A helical minibinder for an S-protein homolog from Phaseoleae

The starting design was a minibinder of 92 residues, rich in charged side chains. Its target was an S-protein homolog from Phaseoleae, possibly one domain of the full protein. In the modelled complex the binder had no settled position, so none of its residues could be assigned a partner on the target.

Target sequence: MVSILYLLLTMVLGMQVKGIDGGVVAFEAKDGLFPSKVLIEMMNFIEKEHLIVHCKDKHHDLGAHTINTGETYSFVVTPNVFAKVTLYFCKFYLGSSSHYFDIYRQDRDNCPGHDCYWGIFEDGLCRLNLKSRQCYGWNEN

Starting binder sequence: MDEDEAERAEREFKEAMKDLEELFKDEVEKARRRKRERGDDGGGGRPTKKDLLVAFRRAMRRLAERVGDDELYNRVKREFMLENFKYIRSAQ

Here is the predicted structure of the unmutated complex.
Amino acid sequence: MVSILYLLLTMVLGMQVKGIDGGVVAFEAKDGLFPSKVLIEMMNFIEKEHLIVHCKDKHHDLGAHTINTGETYSFVVTPNVFAKVTLYFCKFYLGSSSHYFDIYRQDRDNCPGHDCYWGIFEDGLCRLNLKSRQCYGWNEN
Amino acid sequence: MDEDEAERAEREFKEAMKDLEELFKDEVEKARRRKRERGDDGGGGRPTKKDLLVAFRRAMRRLAERVGDDELYNRVKREFMLENFKYIRSAQ
């Protein structure tokens, strides 16, 4: 008798990943068929108090911004509708050193819910809103 | 890297992760005590996002005194943050 309940619970647990949204997740994907803006947000996890970030793309210079430990900086990107060519890159000033990182590459980045959250570390950046670990070194390595 | 060196590196990583966990818990408790002593105990003594980040920063400074290898230190910091702040969007 208890075995039947455990079998049913196991089947429900197995379905939780697939069966609930298997066909209906398409609503969120279909809402994305008309290109939507993407929020790029980065949080500073470096102990230094004065991280400076300067981001731009081919046409826009977003200026320099100071991000203290635990603070965030964000901006909105409008990805290209015809090809996966949109690119934003940033220069990060860490005291006396500096590094570059492509903060958004349309052909690389999956932004669930139209949000790309990053954590900034001394040796690179990691995605914060994905289940899998995705960490990248600085572009200059 | 031979197998012995790789095993030693992984053991050092696991020990440093455990050390950081202990240091972090200690710094969180210190933050809670400071709030209680000030009478500034809004939210029932629960640490805020800022309290946790300050505690983490202090714990990492103490870990840096124990671990001289920058590569190990940065690896431990990164992995600890990824594992302990997975719910960053929910912490708003």

All the structures and binding effects described here were predicted by computation, and none was measured. Mutations always refer to the binder, and each mutant was built from and compared with the baseline, the best design up to that point.

The first mutant, M60->A, shortened a helix 2 methionine that had no defined partner. Following this mutation, the target was predicted to be bound about as well as by the baseline. The binder's placement stayed uncertain, and the long side chain apparently contributed little in this setting. The mutation was not kept.

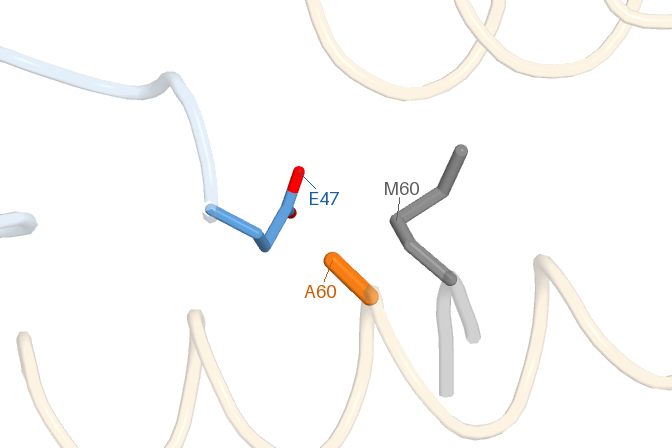
M60->A near target E47, with the old side chain in gray, the new one in orange and the target's residues in blue. Throughout, dashed lines are the polar contacts of just the one model drawn; the text goes by what most predictions agree on, which may be fewer bonds.

R57->G + R78->N removed an arginine from each of helices 2 and 3, neither with an assignable contact. This form of the binder was computed to grip the target less tightly and was set aside. No reliable arrangement emerged to explain why. Glycine may have destabilized its helix, but the two mutations could not be judged separately.

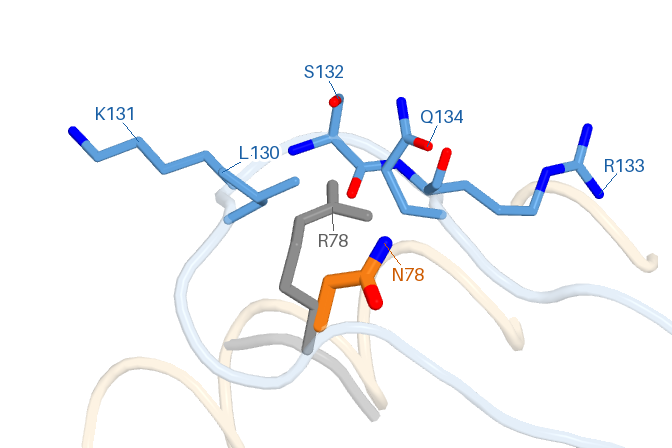
R78->N with target residues L130 to Q134, the old binder laid onto the new pose.

E29->R + K77->T reversed a charge in helix 1 and replaced a lysine in helix 3, both without known partners. The modelled complex suggested that the pair loosened binding, so the baseline stood. The binder again lacked a definite position. Threonine suits helices less well than lysine, though either mutation could have been responsible.

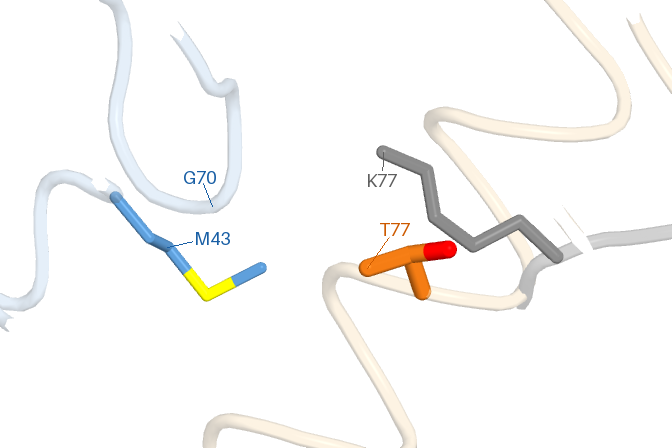
K77->T with target M43 and G70, the old binder superposed on the new pose.

M60->K returned to the unpartnered methionine of helix 2, this time introducing a positive charge. Interaction with the target was predicted to be disfavoured, and the mutant was dropped. No contacts could be trusted, but since alanine had been tolerated here, the cost probably came from adding lysine more than from losing methionine.

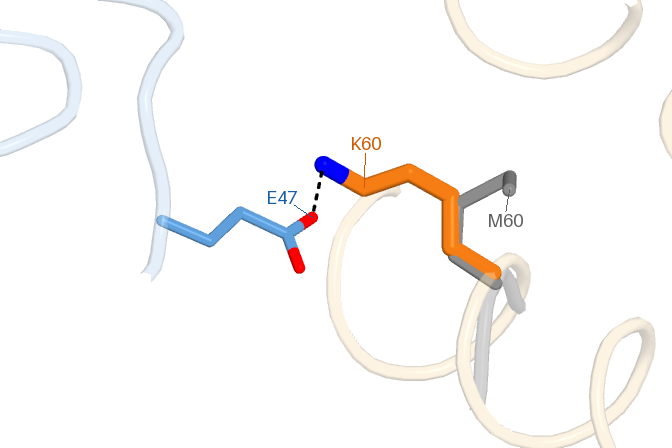
M60->K with target E47, the old binder superposed on the new pose.

R78->P put a proline in place of the helix 3 arginine, whose contacts were undefined. The computed strength of binding shrank, and arginine was retained. The complex remained ill defined. Proline lacks the backbone amide hydrogen that a helix uses for hydrogen bonding, so a distorted helix 3 was a plausible cause.

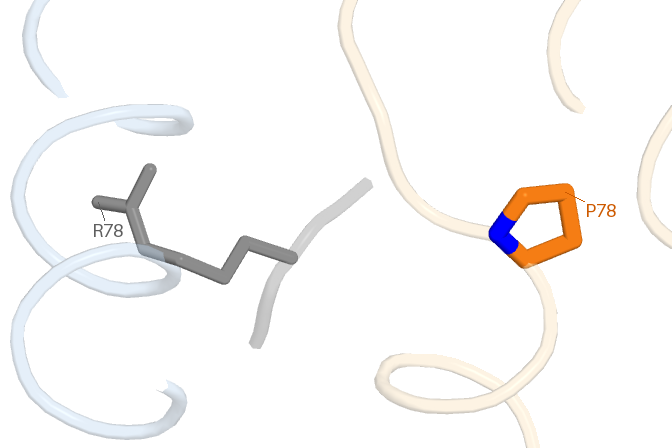
R78->P, the old binder laid onto the new pose, with no target residue near enough to draw.

L53->N exchanged a helix 2 leucine, also without an established partner, for a small polar amide. Following this mutation, the target was expected to be bound worse than by the baseline, which remained the starting design. There was no dependable interface to inspect. Lost hydrophobic surface or the weaker helix preference of asparagine may have mattered.

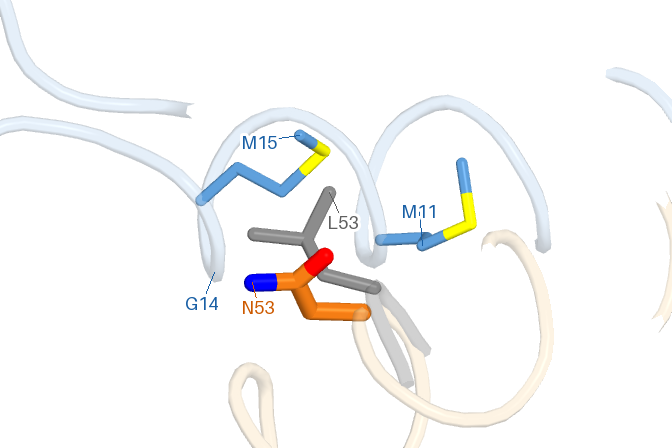
L53->N with target M11, G14 and M15, the old binder superposed on the new pose.

R89->M replaced an arginine near the end of helix 3, which had no identifiable contact, with a flexible nonpolar side chain. This form was predicted to grip the target far more tightly, and it became the baseline. The binder now took up a defined position, with its M89 against Y117 on a target strand. Methionine pairs well with aromatic rings and is much easier to withdraw from water than arginine, which probably helped helix 3 to settle.

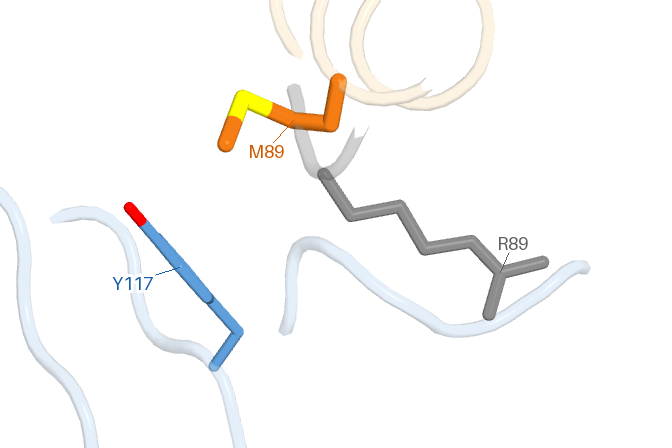
R89->M beside target Y117.

R78->H + E79->I altered two neighbours in helix 3. In the new baseline, binder R78 lay against target F121 and C126 and formed a salt bridge with target D123. It also sat near the like charge of target R133, which was paired with binder E79. The model suggested that the double mutation loosened binding greatly, and it was rejected. The defined arrangement disappeared, plausibly because neither salt bridge could be sustained, as histidine is short and mostly neutral and isoleucine is uncharged.

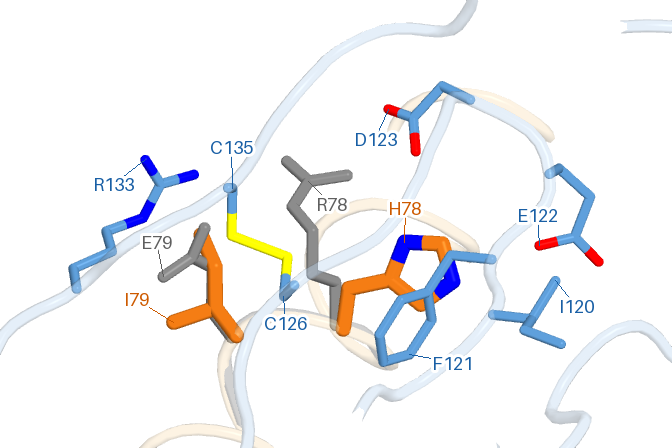
R78->H + E79->I laid onto the earlier design's pose, with target residues including F121, D123, C126 and R133.

R78->E + M81->D placed acids at the same arginine and at a helix 3 methionine that rested on target F45. Interaction was computed to be strongly disfavoured, and the baseline was unchanged. The binder could no longer be placed reliably. Glutamate would have faced the negative charge of target D123, and aspartate would have brought a charge against a nonpolar ring. Either mismatch might have accounted for the loss.

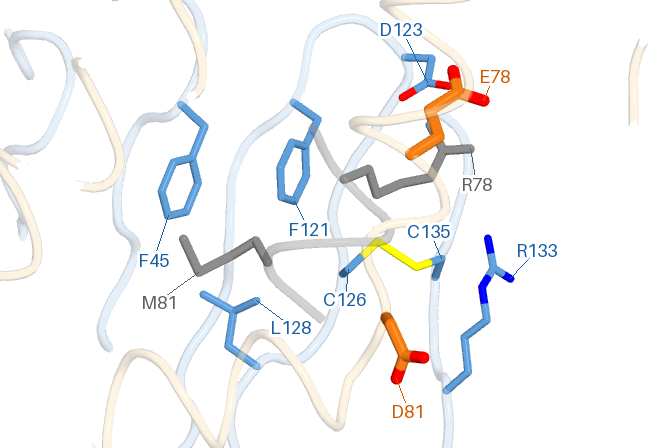
R78->E + M81->D laid onto the earlier design's pose, with target residues including F45, F121, D123 and R133.

D70->E + R78->K preserved both charges while changing the side chains that carried them. Binder D70, in helix 3, had formed a salt bridge with target K48, and binder R78 one with target D123. The predicted strength of binding grew, and both mutations joined M89 in the baseline. Binder E70 still paired with target K48, while binder K78 kept the arginine's contacts with target F121, C126 and D123 and stayed near R133. The unchanged partners did not explain the gain, and neither mutation could be credited alone.

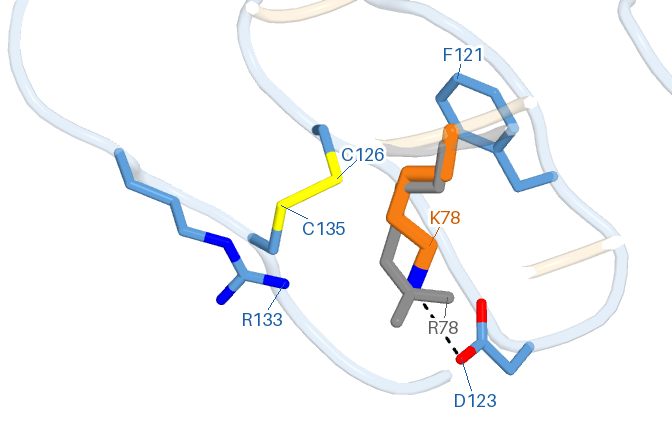
R78->K among target F121, D123, C126, R133 and C135.

F56->M + F85->Y changed two aromatic residues. Binder F56, in helix 2, had leaned on target F45, and binder F85, in helix 3, had nestled among target Y117, L128 and N129. Following these mutations, the target was predicted to be bound far worse, and neither was kept. Binder M56 made no lasting contact, and Y85 retained only target L128. Elsewhere, binder K77 stopped packing against target F45, while binder M89 gained target M43. Poorer packing at both aromatic sites was the likely cause, in unknown proportions.

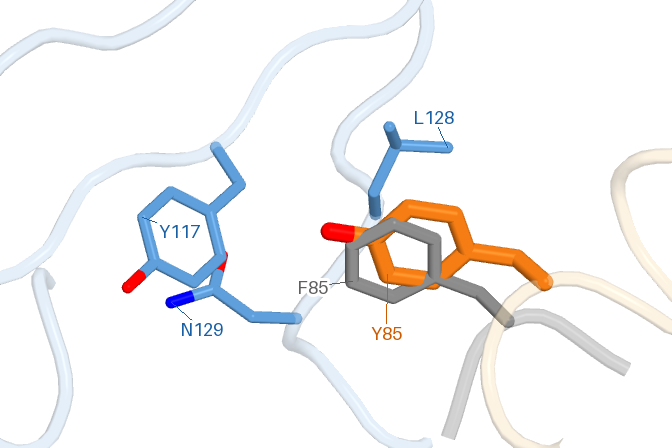
F85->Y with target Y117, L128 and N129.

E79->M substituted a neutral side chain of similar length for the glutamate that paired with target R133. This form was computed to hold the target far less tightly and was discarded. The binder lost its defined position, as it had in the mutant containing E79->I. The single mutation pointed to a need for the acid, which may both have held target R133 and offset its repulsion of binder K78.

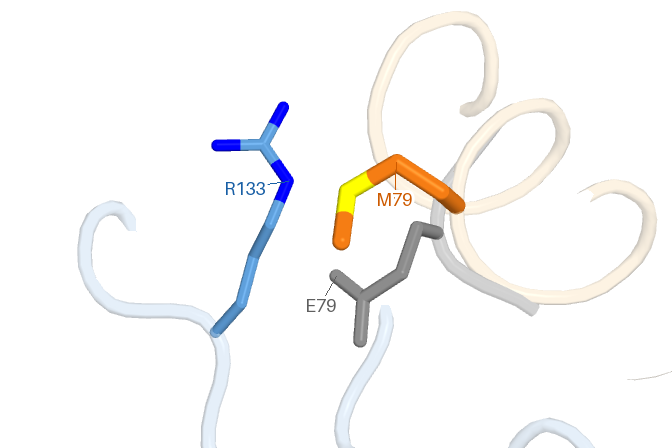
E79->M beside target R133.

K77->I put a branched hydrocarbon in place of a lysine that lay along target F45, donated a hydrogen bond to its backbone and formed salt bridges with target E47 and E122. The modelled complex indicated much looser binding, so lysine stayed. The binder shifted, and its I77 only grazed target F45 and F121. Binder M60 now met target F45 and T69, and binder M89 reached target M43, but the bridge from binder E70 to target K48 was lost. The added packing apparently could not replace a charged group that tied two target loops to helix 3.

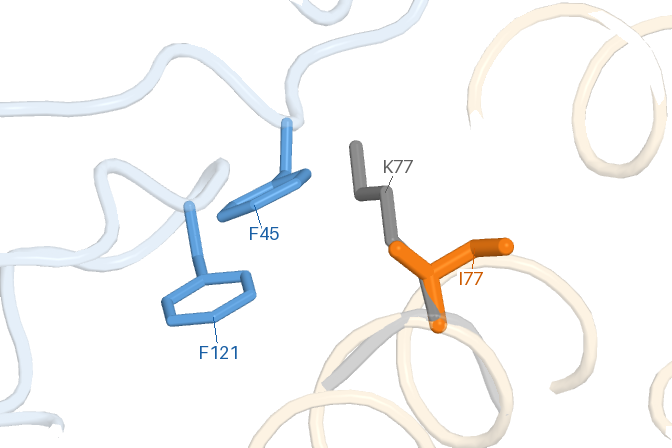
K77->I with target F45 and F121, the old binder laid onto the new pose.

L82->W enlarged a helix 3 leucine that touched C126 on a target strand. Interaction was predicted to be heavily disfavoured, and the mutation was not carried forward. No trustworthy placement remained. The broad, rigid ring system of tryptophan was probably too large for the space that leucine had occupied.

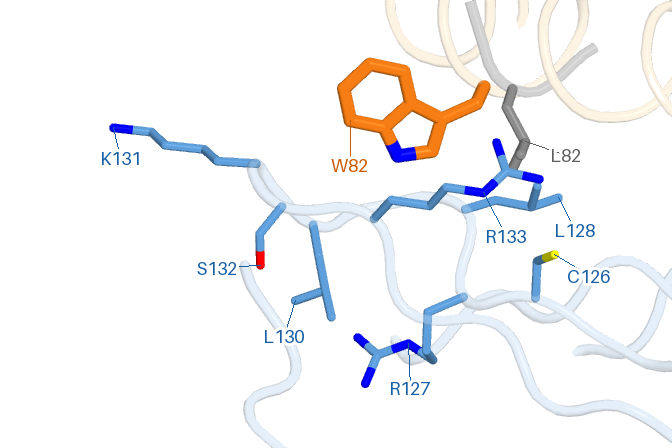
L82->W with target residues including C126, R127, L128 and R133.

E21->K reversed the charge of a helix 1 residue that made no persistent contact with the target. The computed strength of binding rose, and this mutant became the baseline. The lysine made no persistent contact either, so the interface offered no explanation. An effect on overall charge or on interactions within the binder was possible.

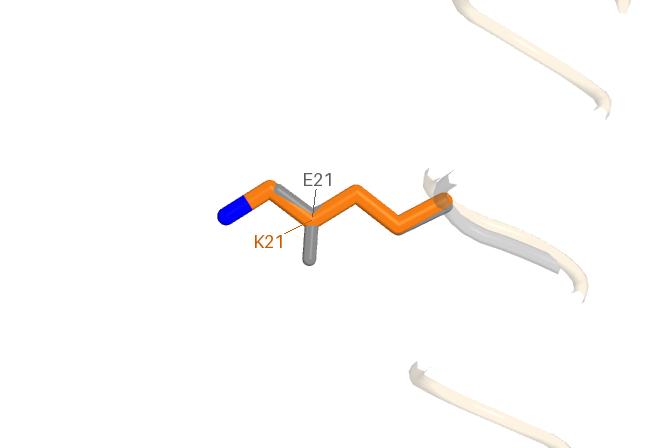
E21->K, with no target residue near enough to draw.

K77->T + F85->Y changed the lysine that engaged target F45, E47 and E122, together with the phenylalanine that met target Y117, L128 and N129. Following these mutations, the target was expected to be bound far worse than by the baseline, which was retained. The binder was left without a settled position. Threonine lacks the reach and charge of lysine, and the tyrosine hydroxyl may have fitted poorly. Both readings agreed with earlier mutants, although neither mutation was tested alone.

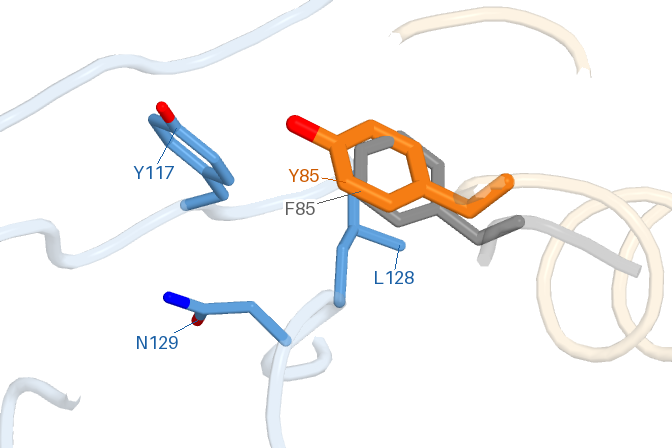
F85->Y, from K77->T + F85->Y, with target Y117, L128 and N129.

The best design of the series carried E21->K + D70->E + R78->K + R89->M. It was predicted to bind far better than the starting design, through a confidently modelled interface.

Final binder sequence: MDEDEAERAEREFKEAMKDLKELFKDEVEKARRRKRERGDDGGGGRPTKKDLLVAFRRAMRRLAERVGDEELYNRVKKEFMLENFKYIMSAQ

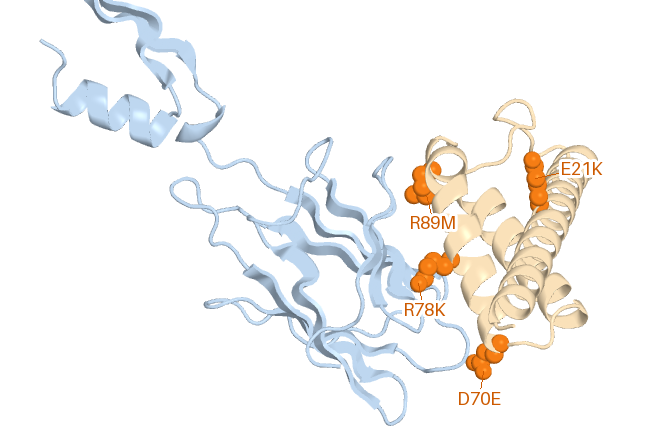
The whole final complex, with the target in pale blue, the binder in pale orange and the side chains that differ from the start as orange spheres.

The predictions favoured a binder that laid helix 3 across the target's strands and loops, with charged residues followed by nonpolar ones. In the charged stretch, they favoured acids at binder positions 70 and 79 for target K48 and R133, lysine at 77 for target E47, E122 and the F45 backbone, and a long positive side chain at 78 for target D123 and the surface of F121 and C126. Binder Y73 hydrogen bonded to target E47 and binder N74 touched target E122, though neither was varied.

In the nonpolar stretch, the favoured binder had methionine at 81 for target F45, a moderately sized leucine at 82 for target C126, phenylalanine at 85 for target Y117, L128 and N129, and methionine at 89 for target Y117. Helix 2 added L53 against target M43 and F56 against target F45. Away from the interface, lysine was preferred to glutamate at binder position 21.

The clearest things to avoid in the binder, on the evidence of single mutations, were arginine at 89, hydrophobic replacements for the charges at 77 and 79, and a side chain as bulky as tryptophan at 82. Asparagine at 53, lysine at 60 and proline at 78 were also disfavoured, though only in a design with no settled position. Less certainly, because they were tested only in pairs, the predictions argued against other losses of positive charge at 78, an acid at 81, and changes to the phenylalanines at 56 and 85.